# Stepwise mutation of a minibinder against a DUF1508 domain-containing protein from Bacteroidota

The target is a DUF1508 domain-containing protein from Bacteroidota; the sequence used may be one domain of it.

Target sequence: MILEFTDDEITPIHTKNMKREPTFEIARSRDKKYYWNLKASFGQVLLTSGIYSSKDNCIEGIVLSKESIKNSNFLPQQTTNGEYYIVQISIDCQFLSRSEFYSTKESMEIGLIAIKKCIPIADIFEIL

Starting binder, 87 residues: QASLSREERAEVVALMKELIRASPNDPRVAGLNIDDFEGVDIDDDDELLDLFVYFFLYFPPPSEPNAARYRRLYSFFRRFLRAFLAQ

The structures and the verdicts on binding below are all computed estimates of interface quality, and no experiment stands behind them.

1. The first mutation was Pro65Glu, in a loop of the binder. The parent sequence here was the starting design, which the model could not place reliably on the target, so no contacts could be assigned to Pro65. The mutation was predicted to leave the binder's hold on the target about as it was, and the parent sequence was kept. Glu65 had no dependable placement either. Proline had been exchanged for a flexible, negatively charged residue, but without a trustworthy pose the result cannot be explained from contacts.

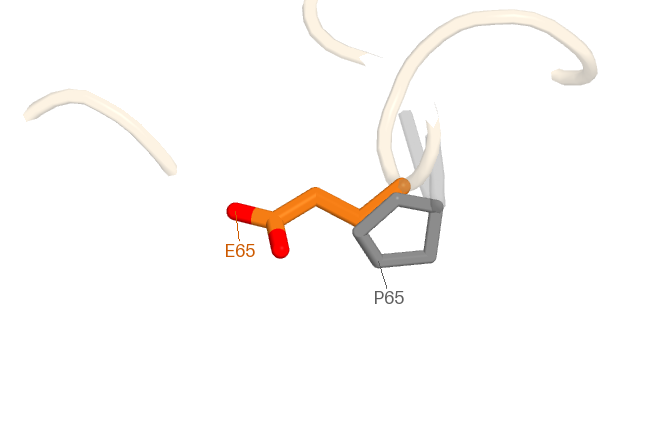
Close-up of Pro65Glu, with the old binder laid onto the new pose, the old side chain in gray and the new one in orange; no target residue, which would be blue, is close enough to be drawn. Here and below, any dashes link polar atoms that lie close in one sampled model; some don't hold up in repeat predictions, and the text doesn't count them.

2. Phe77Tyr came next, in helix 4 of the binder. Phe77 also lacked a reliable placement in the parent sequence. Once tyrosine was introduced, the predicted interaction between binder and target weakened, and the mutation was dropped. The new pose was no more dependable than the old one. Tyrosine keeps the aromatic ring and adds a polar hydroxyl, which may be unwelcome if this position faces a greasy surface, though no contact here could confirm that.

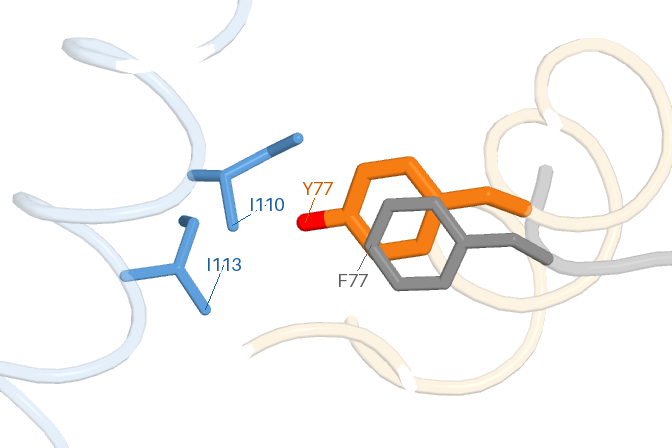
Close-up of Phe77Tyr, with target residues Ile110 and Ile113.

3. Two mutations were made together in the binder: Arg28Ser, in a loop, and Leu81Phe, in helix 4. Neither original residue had contacts that could be trusted. The predicted outcome for binding was essentially no change, so the parent sequence stayed as it was. One mutation removed a positive charge and the other enlarged a hydrophobic side chain. With the pose still unsettled, their separate effects, which might even have offset each other, cannot be read.

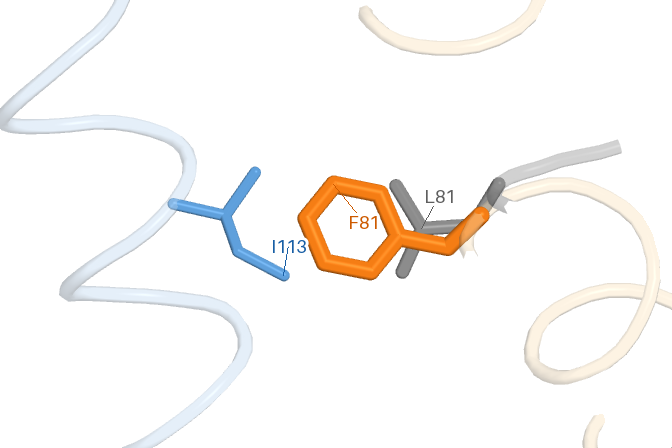
Close-up of Leu81Phe, with target residue Ile113.

4. This step paired Gly31Arg, in a loop, with Gly39Ser, in helix 2. Both glycines belonged to the same unplaced starting design, so neither had a known partner. The predicted summary for the pair was an improvement, and both mutations were carried forward. The model now gave a confident pose, in which the binder's Arg31 formed a salt bridge with target Glu100, while Ser39 had no steady target contact. The opposite charges at Arg31 and Glu100 probably contributed, but the two mutations were not tested apart.

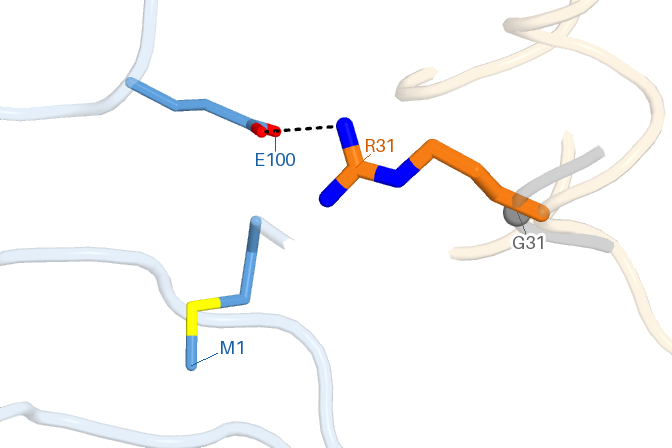
Close-up of Gly31Arg, with the old binder laid onto the new pose and target residues Met1 and Glu100.

5. The next pair was Glu38Phe, in helix 2, and Glu47Ala, in helix 3. In the parent sequence, Glu38 had no steady partner, whereas Glu47 lay against target Lys19 and formed a salt bridge with it. Together the mutations were expected to lower affinity for the target sharply, and neither was kept. The confident pose disappeared. Alanine cannot pair with the positive charge of Lys19, which is a likely part of the loss, but the new phenylalanine at position 38 may share the blame.

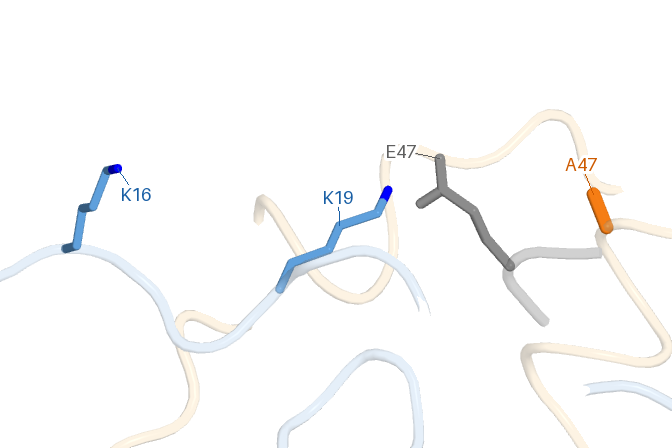
Close-up of Glu47Ala, with target residues Lys16 and Lys19.

6. Val53Gln changed the middle of helix 3. Val53 had packed against target Ile110 and Ala114. The binding call for this mutation was a predicted gain, and Gln53 joined the parent sequence. It kept both of those contacts and added a hydrogen bond to target Gln44. The pose also shifted, bringing the binder's Leu57 against Gln44 and its Tyr74 against Glu106. Glutamine is long and polar yet uncharged, so it could plausibly serve both the hydrophobic and the polar neighbors, although the shift may have helped as well.

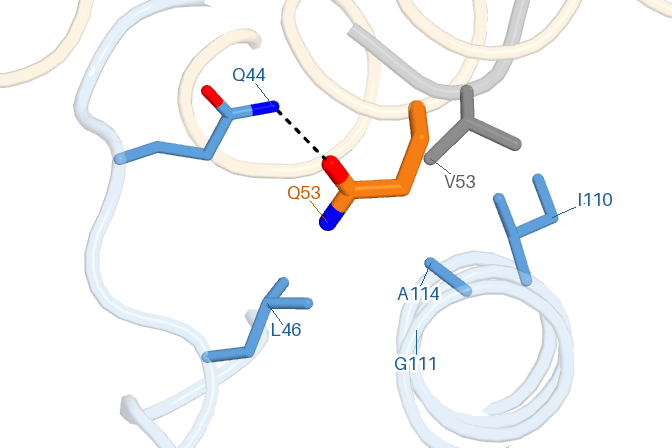
Close-up of Val53Gln, with target residues Gln44, Leu46, Ile110, Gly111 and Ala114.

7. Asp50Gly and Leu57Lys were then introduced together, both in helix 3. Asp50 had packed against target Ser41, hydrogen-bonded to it, and formed a salt bridge with target Lys117. Leu57 had packed against Gln44 and Tyr102. The double mutant's hold on the target was predicted to be far looser than that of the parent sequence, which was retained. No confident pose survived. Glycine has no charge to offer Lys117, and lysine puts a charge where a hydrophobic side chain had been; either change could have been responsible.

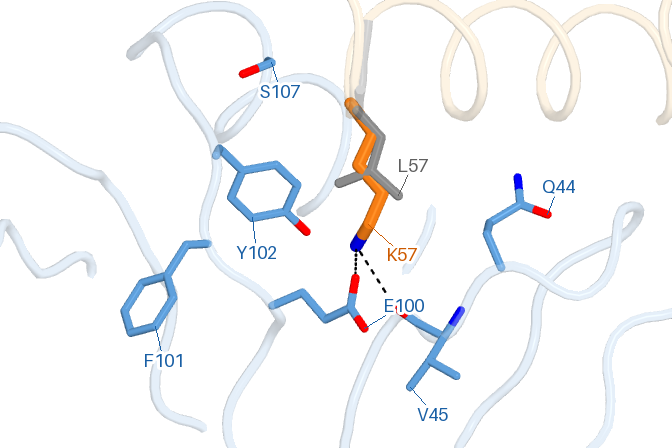
Close-up of Leu57Lys, with target residues Gln44, Val45, Glu100, Phe101, Tyr102 and Ser107.

8. Glu47Thr returned to the start of helix 3. Since the pose shift in step 6, Glu47 had no longer held a steady target contact. Once threonine was in place, the predicted interaction strengthened, and the mutation was carried forward. Thr47 itself only grazed Lys19. Elsewhere, Asp50 gained a salt bridge with Lys19, and Tyr74 packed on and hydrogen-bonded to Thr104, while Tyr74 gave up Glu106 and Leu49 gave up Lys117. Removing one acid may have left Lys19 freer to pair with Asp50.

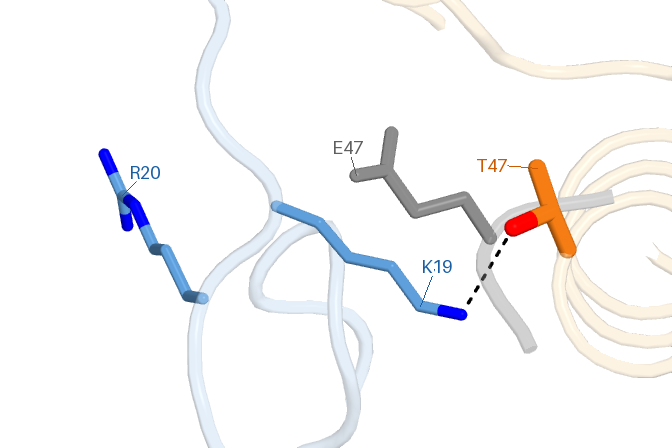
Close-up of Glu47Thr, with target residues Lys19 and Arg20.

9. Two mutations followed: Asp44Trp, in a loop, and Thr47Glu, which restored the original residue in helix 3. Asp44 had no steady target contact, and Thr47 had only its slight touch on Lys19. The predicted outcome for binding was an improvement, so both entered the parent sequence. Glu47 now formed a salt bridge with Lys19, and Tyr74 again packed on Glu106. Trp44 made no steady target contact. The charge pairing at Glu47 is a reasonable explanation, but a contribution from Trp44 cannot be excluded.

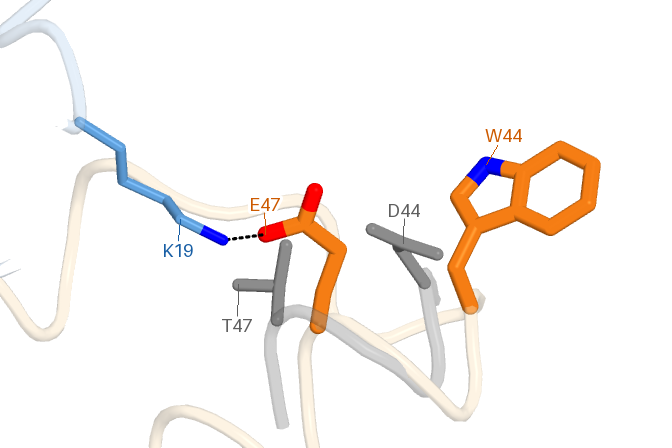
Close-up of Thr47Glu and Asp44Trp, with target residue Lys19.

10. Tyr54Glu, in helix 3, was combined with Phe77Met, in helix 4. Tyr54 had packed on target Phe42 and Gln44, and Phe77 on Glu106, Ser107 and Ile110. The pair was expected to lower affinity greatly, and the parent sequence stood. Glu54 kept only Gln44, and Met77 only Ile110. Asp50 gained contacts with Ser41 but lost Lys19, as did Glu47, and Leu49 lost Ile110. Both mutations removed an aromatic ring that had been in contact with the target, which probably mattered, though their shares are unknown.

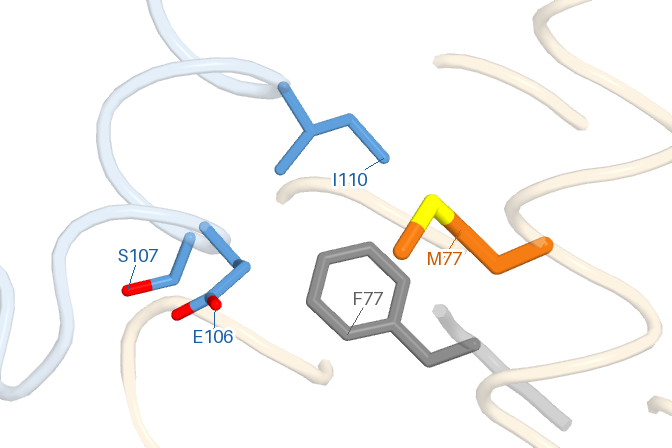
Close-up of Phe77Met, with target residues Glu106, Ser107 and Ile110.

11. Glu47Asp and Asp50Trp were made together in helix 3. Glu47 had been paired with Lys19, and Asp50 had formed salt bridges with both Lys19 and Lys117. The predicted summary was a severe setback, and neither mutation was kept. The model no longer settled on a confident pose. Tryptophan is bulky and cannot replace the negative charge that faced two lysines, so Asp50Trp is a plausible culprit; the shorter acid at position 47 was not tested separately.

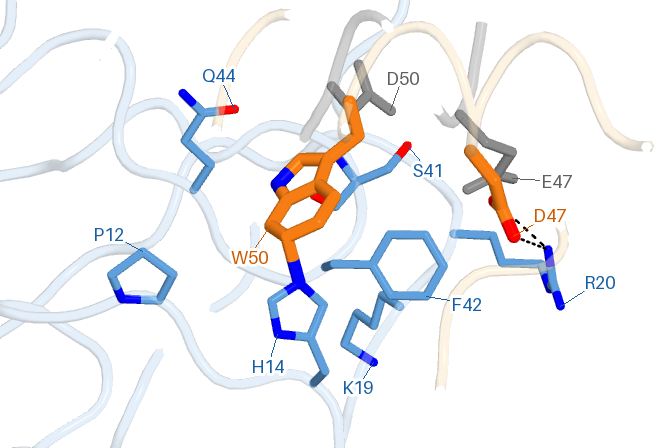
Close-up of Asp50Trp and Glu47Asp, with target residues Pro12, His14, Lys19, Arg20, Ser41, Phe42 and Gln44.

12. Gln53Glu tested a charge at the position changed in step 6. Gln53 hydrogen-bonded to Gln44 and packed on Ile110 and Ala114. The binding call was a large predicted loss, and glutamine was kept. With Glu53 the confident pose was gone. The two side chains are nearly the same size, so the likely difference is the negative charge, which is costly to bury beside hydrophobic residues such as Ile110 and Ala114.

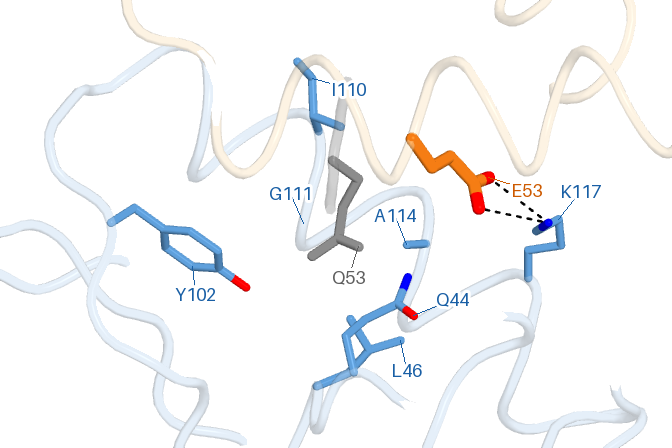
Close-up of Gln53Glu, with target residues Gln44, Leu46, Tyr102, Ile110, Gly111, Ala114 and Lys117.

13. Pro60Gly altered the loop after helix 3. Pro60 made only a marginal contact with target Ser103. The mutation was predicted to leave the binder's hold tighter than that of the parent sequence, and Gly60 was carried forward. Its own contact with Ser103 remained just as marginal. Glycine gives a loop more freedom than proline, which may have let neighboring parts settle better, but the contacts themselves do not explain the gain.

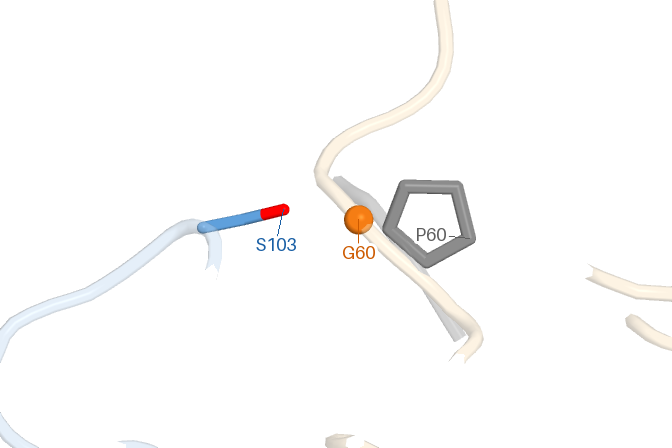
Close-up of Pro60Gly, with target residue Ser103.

14. Asp50Phe and Leu51Phe placed two aromatic residues side by side in helix 3. Asp50 had formed a salt bridge with Lys117, and Leu51 had packed on Phe42. With both mutations in place, the predicted interaction weakened, and the parent sequence was retained. Phe50 packed on Ala114, Lys117 and Cys118, and Phe51 stayed on Phe42. Asp46 took over the salt bridge with Lys117, Phe84 and Leu85 gained contacts with Lys117 and Ile113, and Val40 lost Phe42. The contacts gained outnumber those lost, so they do not account for the decline.

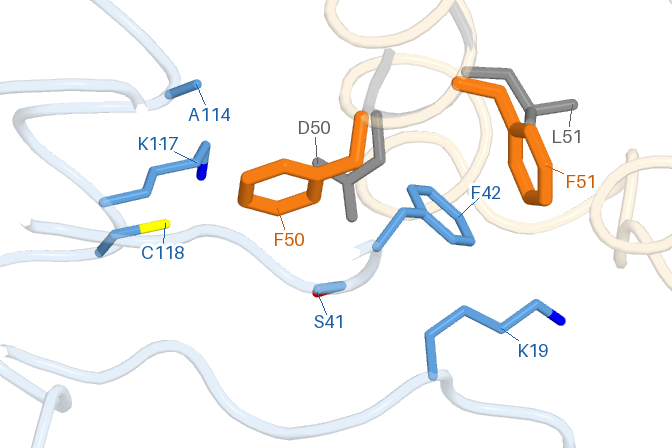
Close-up of Asp50Phe and Leu51Phe, with target residues Lys19, Ser41, Phe42, Ala114, Lys117 and Cys118.

15. Phe77Tyr was tried again, now in a binder with a confident pose. Phe77 packed on Glu106, Ser107 and Ile110. The predicted outcome for binding was a steep decline, and phenylalanine stayed. Tyr77 kept only Ile110. Asp50 gained a hydrogen bond to Ser41, but Tyr74 lost Thr104 and Arg78 lost its salt bridge with Glu106. The added hydroxyl probably suits this partly hydrophobic spot poorly, in keeping with step 2.

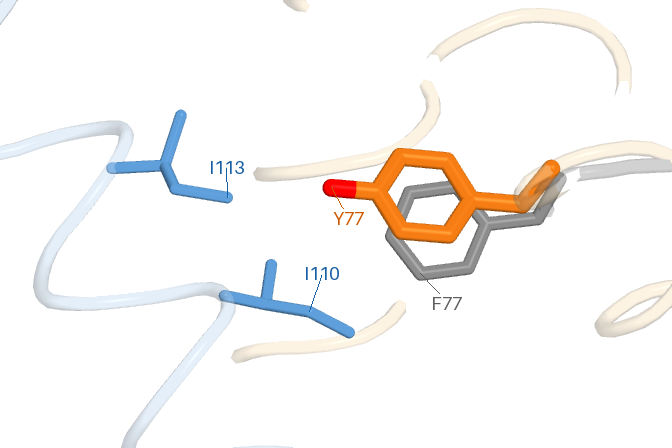
Close-up of Phe77Tyr, with the old binder laid onto the new pose and target residues Ile110 and Ile113.

16. Pro65Glu was also repeated in the newer parent sequence, where Pro65 had no steady target contact. This time it was expected to lower affinity strongly, and it was rejected. Glu65 touched nothing on the target either, but Leu49 lost Ile113 and Tyr74 lost both its packing and its hydrogen bond with Thr104. The effect was therefore indirect. Loss of proline's rigidity is one possible cause, but the contacts do not show how the change reached those residues.

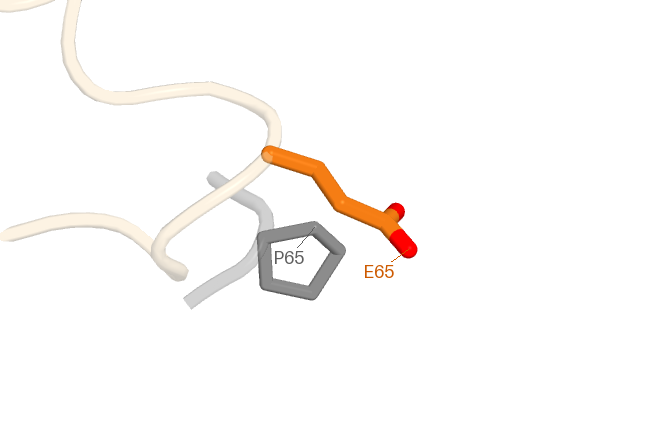
Close-up of Pro65Glu, with no target residue close enough to be drawn.

17. Gln53Glu was repeated as well. Gln53 now hydrogen-bonded to both Gln44 and Tyr102 while packing on Ile110 and Ala114. The predicted summary was again a severe setback, and Gln53 remained. Glu53 held on to Gln44, Ile110 and Ala114 but lost the hydrogen bond to Tyr102. Since most contacts survived, the cost of placing a negative charge in this setting is again the likeliest reason.

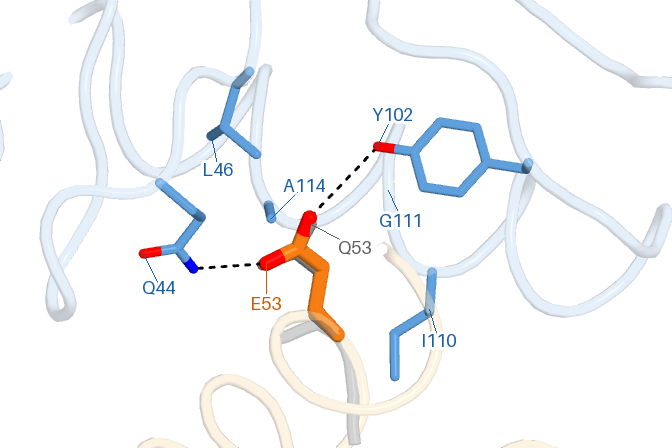
Close-up of Gln53Glu, with target residues Gln44, Leu46, Tyr102, Ile110, Gly111 and Ala114.

The best design overall was the one reached in step 13, predicted to be far better than the start. It carries Gly31Arg, Gly39Ser, Asp44Trp, Val53Gln and Pro60Gly; position 47 is back to its original glutamate.

Final binder: QASLSREERAEVVALMKELIRASPNDPRVARLNIDDFESVDIDWDDELLDLFQYFFLYFGPPSEPNAARYRRLYSFFRRFLRAFLAQ

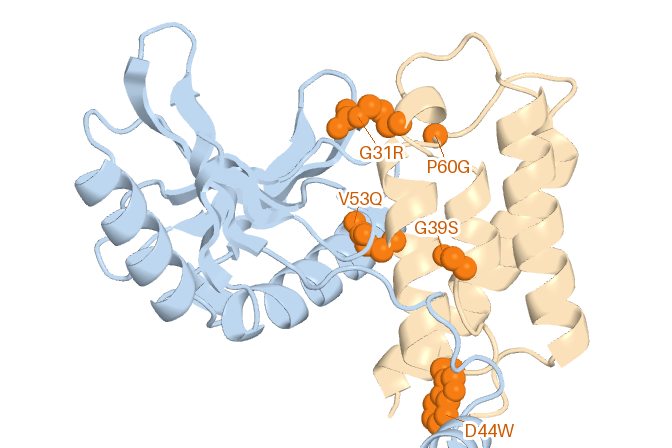
The whole final complex, with the target in pale blue, the binder in pale orange, and the side chains that differ from the start as orange spheres.

**What this target wants from a binder**

The predictions favor a binder whose helices 3 and 4 carry most of the interface. In helix 3, Leu49, Leu51, Tyr54 and Leu57 supply hydrophobic and aromatic contacts to target residues including Phe42, Gln44, Tyr102, Ile110 and Ile113. Position 53 wants a long, neutral, polar side chain: glutamine was favored over valine, and glutamate failed badly twice. Position 50 seems to want an acid facing Lys117, since glycine, tryptophan and phenylalanine all accompanied losses, though always alongside a second mutation.

In helix 4, position 77 favors phenylalanine. Tyrosine was worse in both settings, and methionine fared badly in a double mutant. Tyr74 and Arg78 complete this side through Thr104 and Glu106.

Lessons elsewhere are less firm. At position 47, both threonine and glutamate appeared in favored designs, and glutamate's pairing with Lys19 came and went with the pose. Arg31 and Trp44 arrived in favorable pairs, but neither makes a steady contact in the final model. Gly60 was favored without a clear contact to explain it, and Pro65 is best left alone once the pose is settled. Above all, the predictions advise against placing a negative charge at position 53, adding a hydroxyl at position 77, or giving up the acid at position 50 without good reason.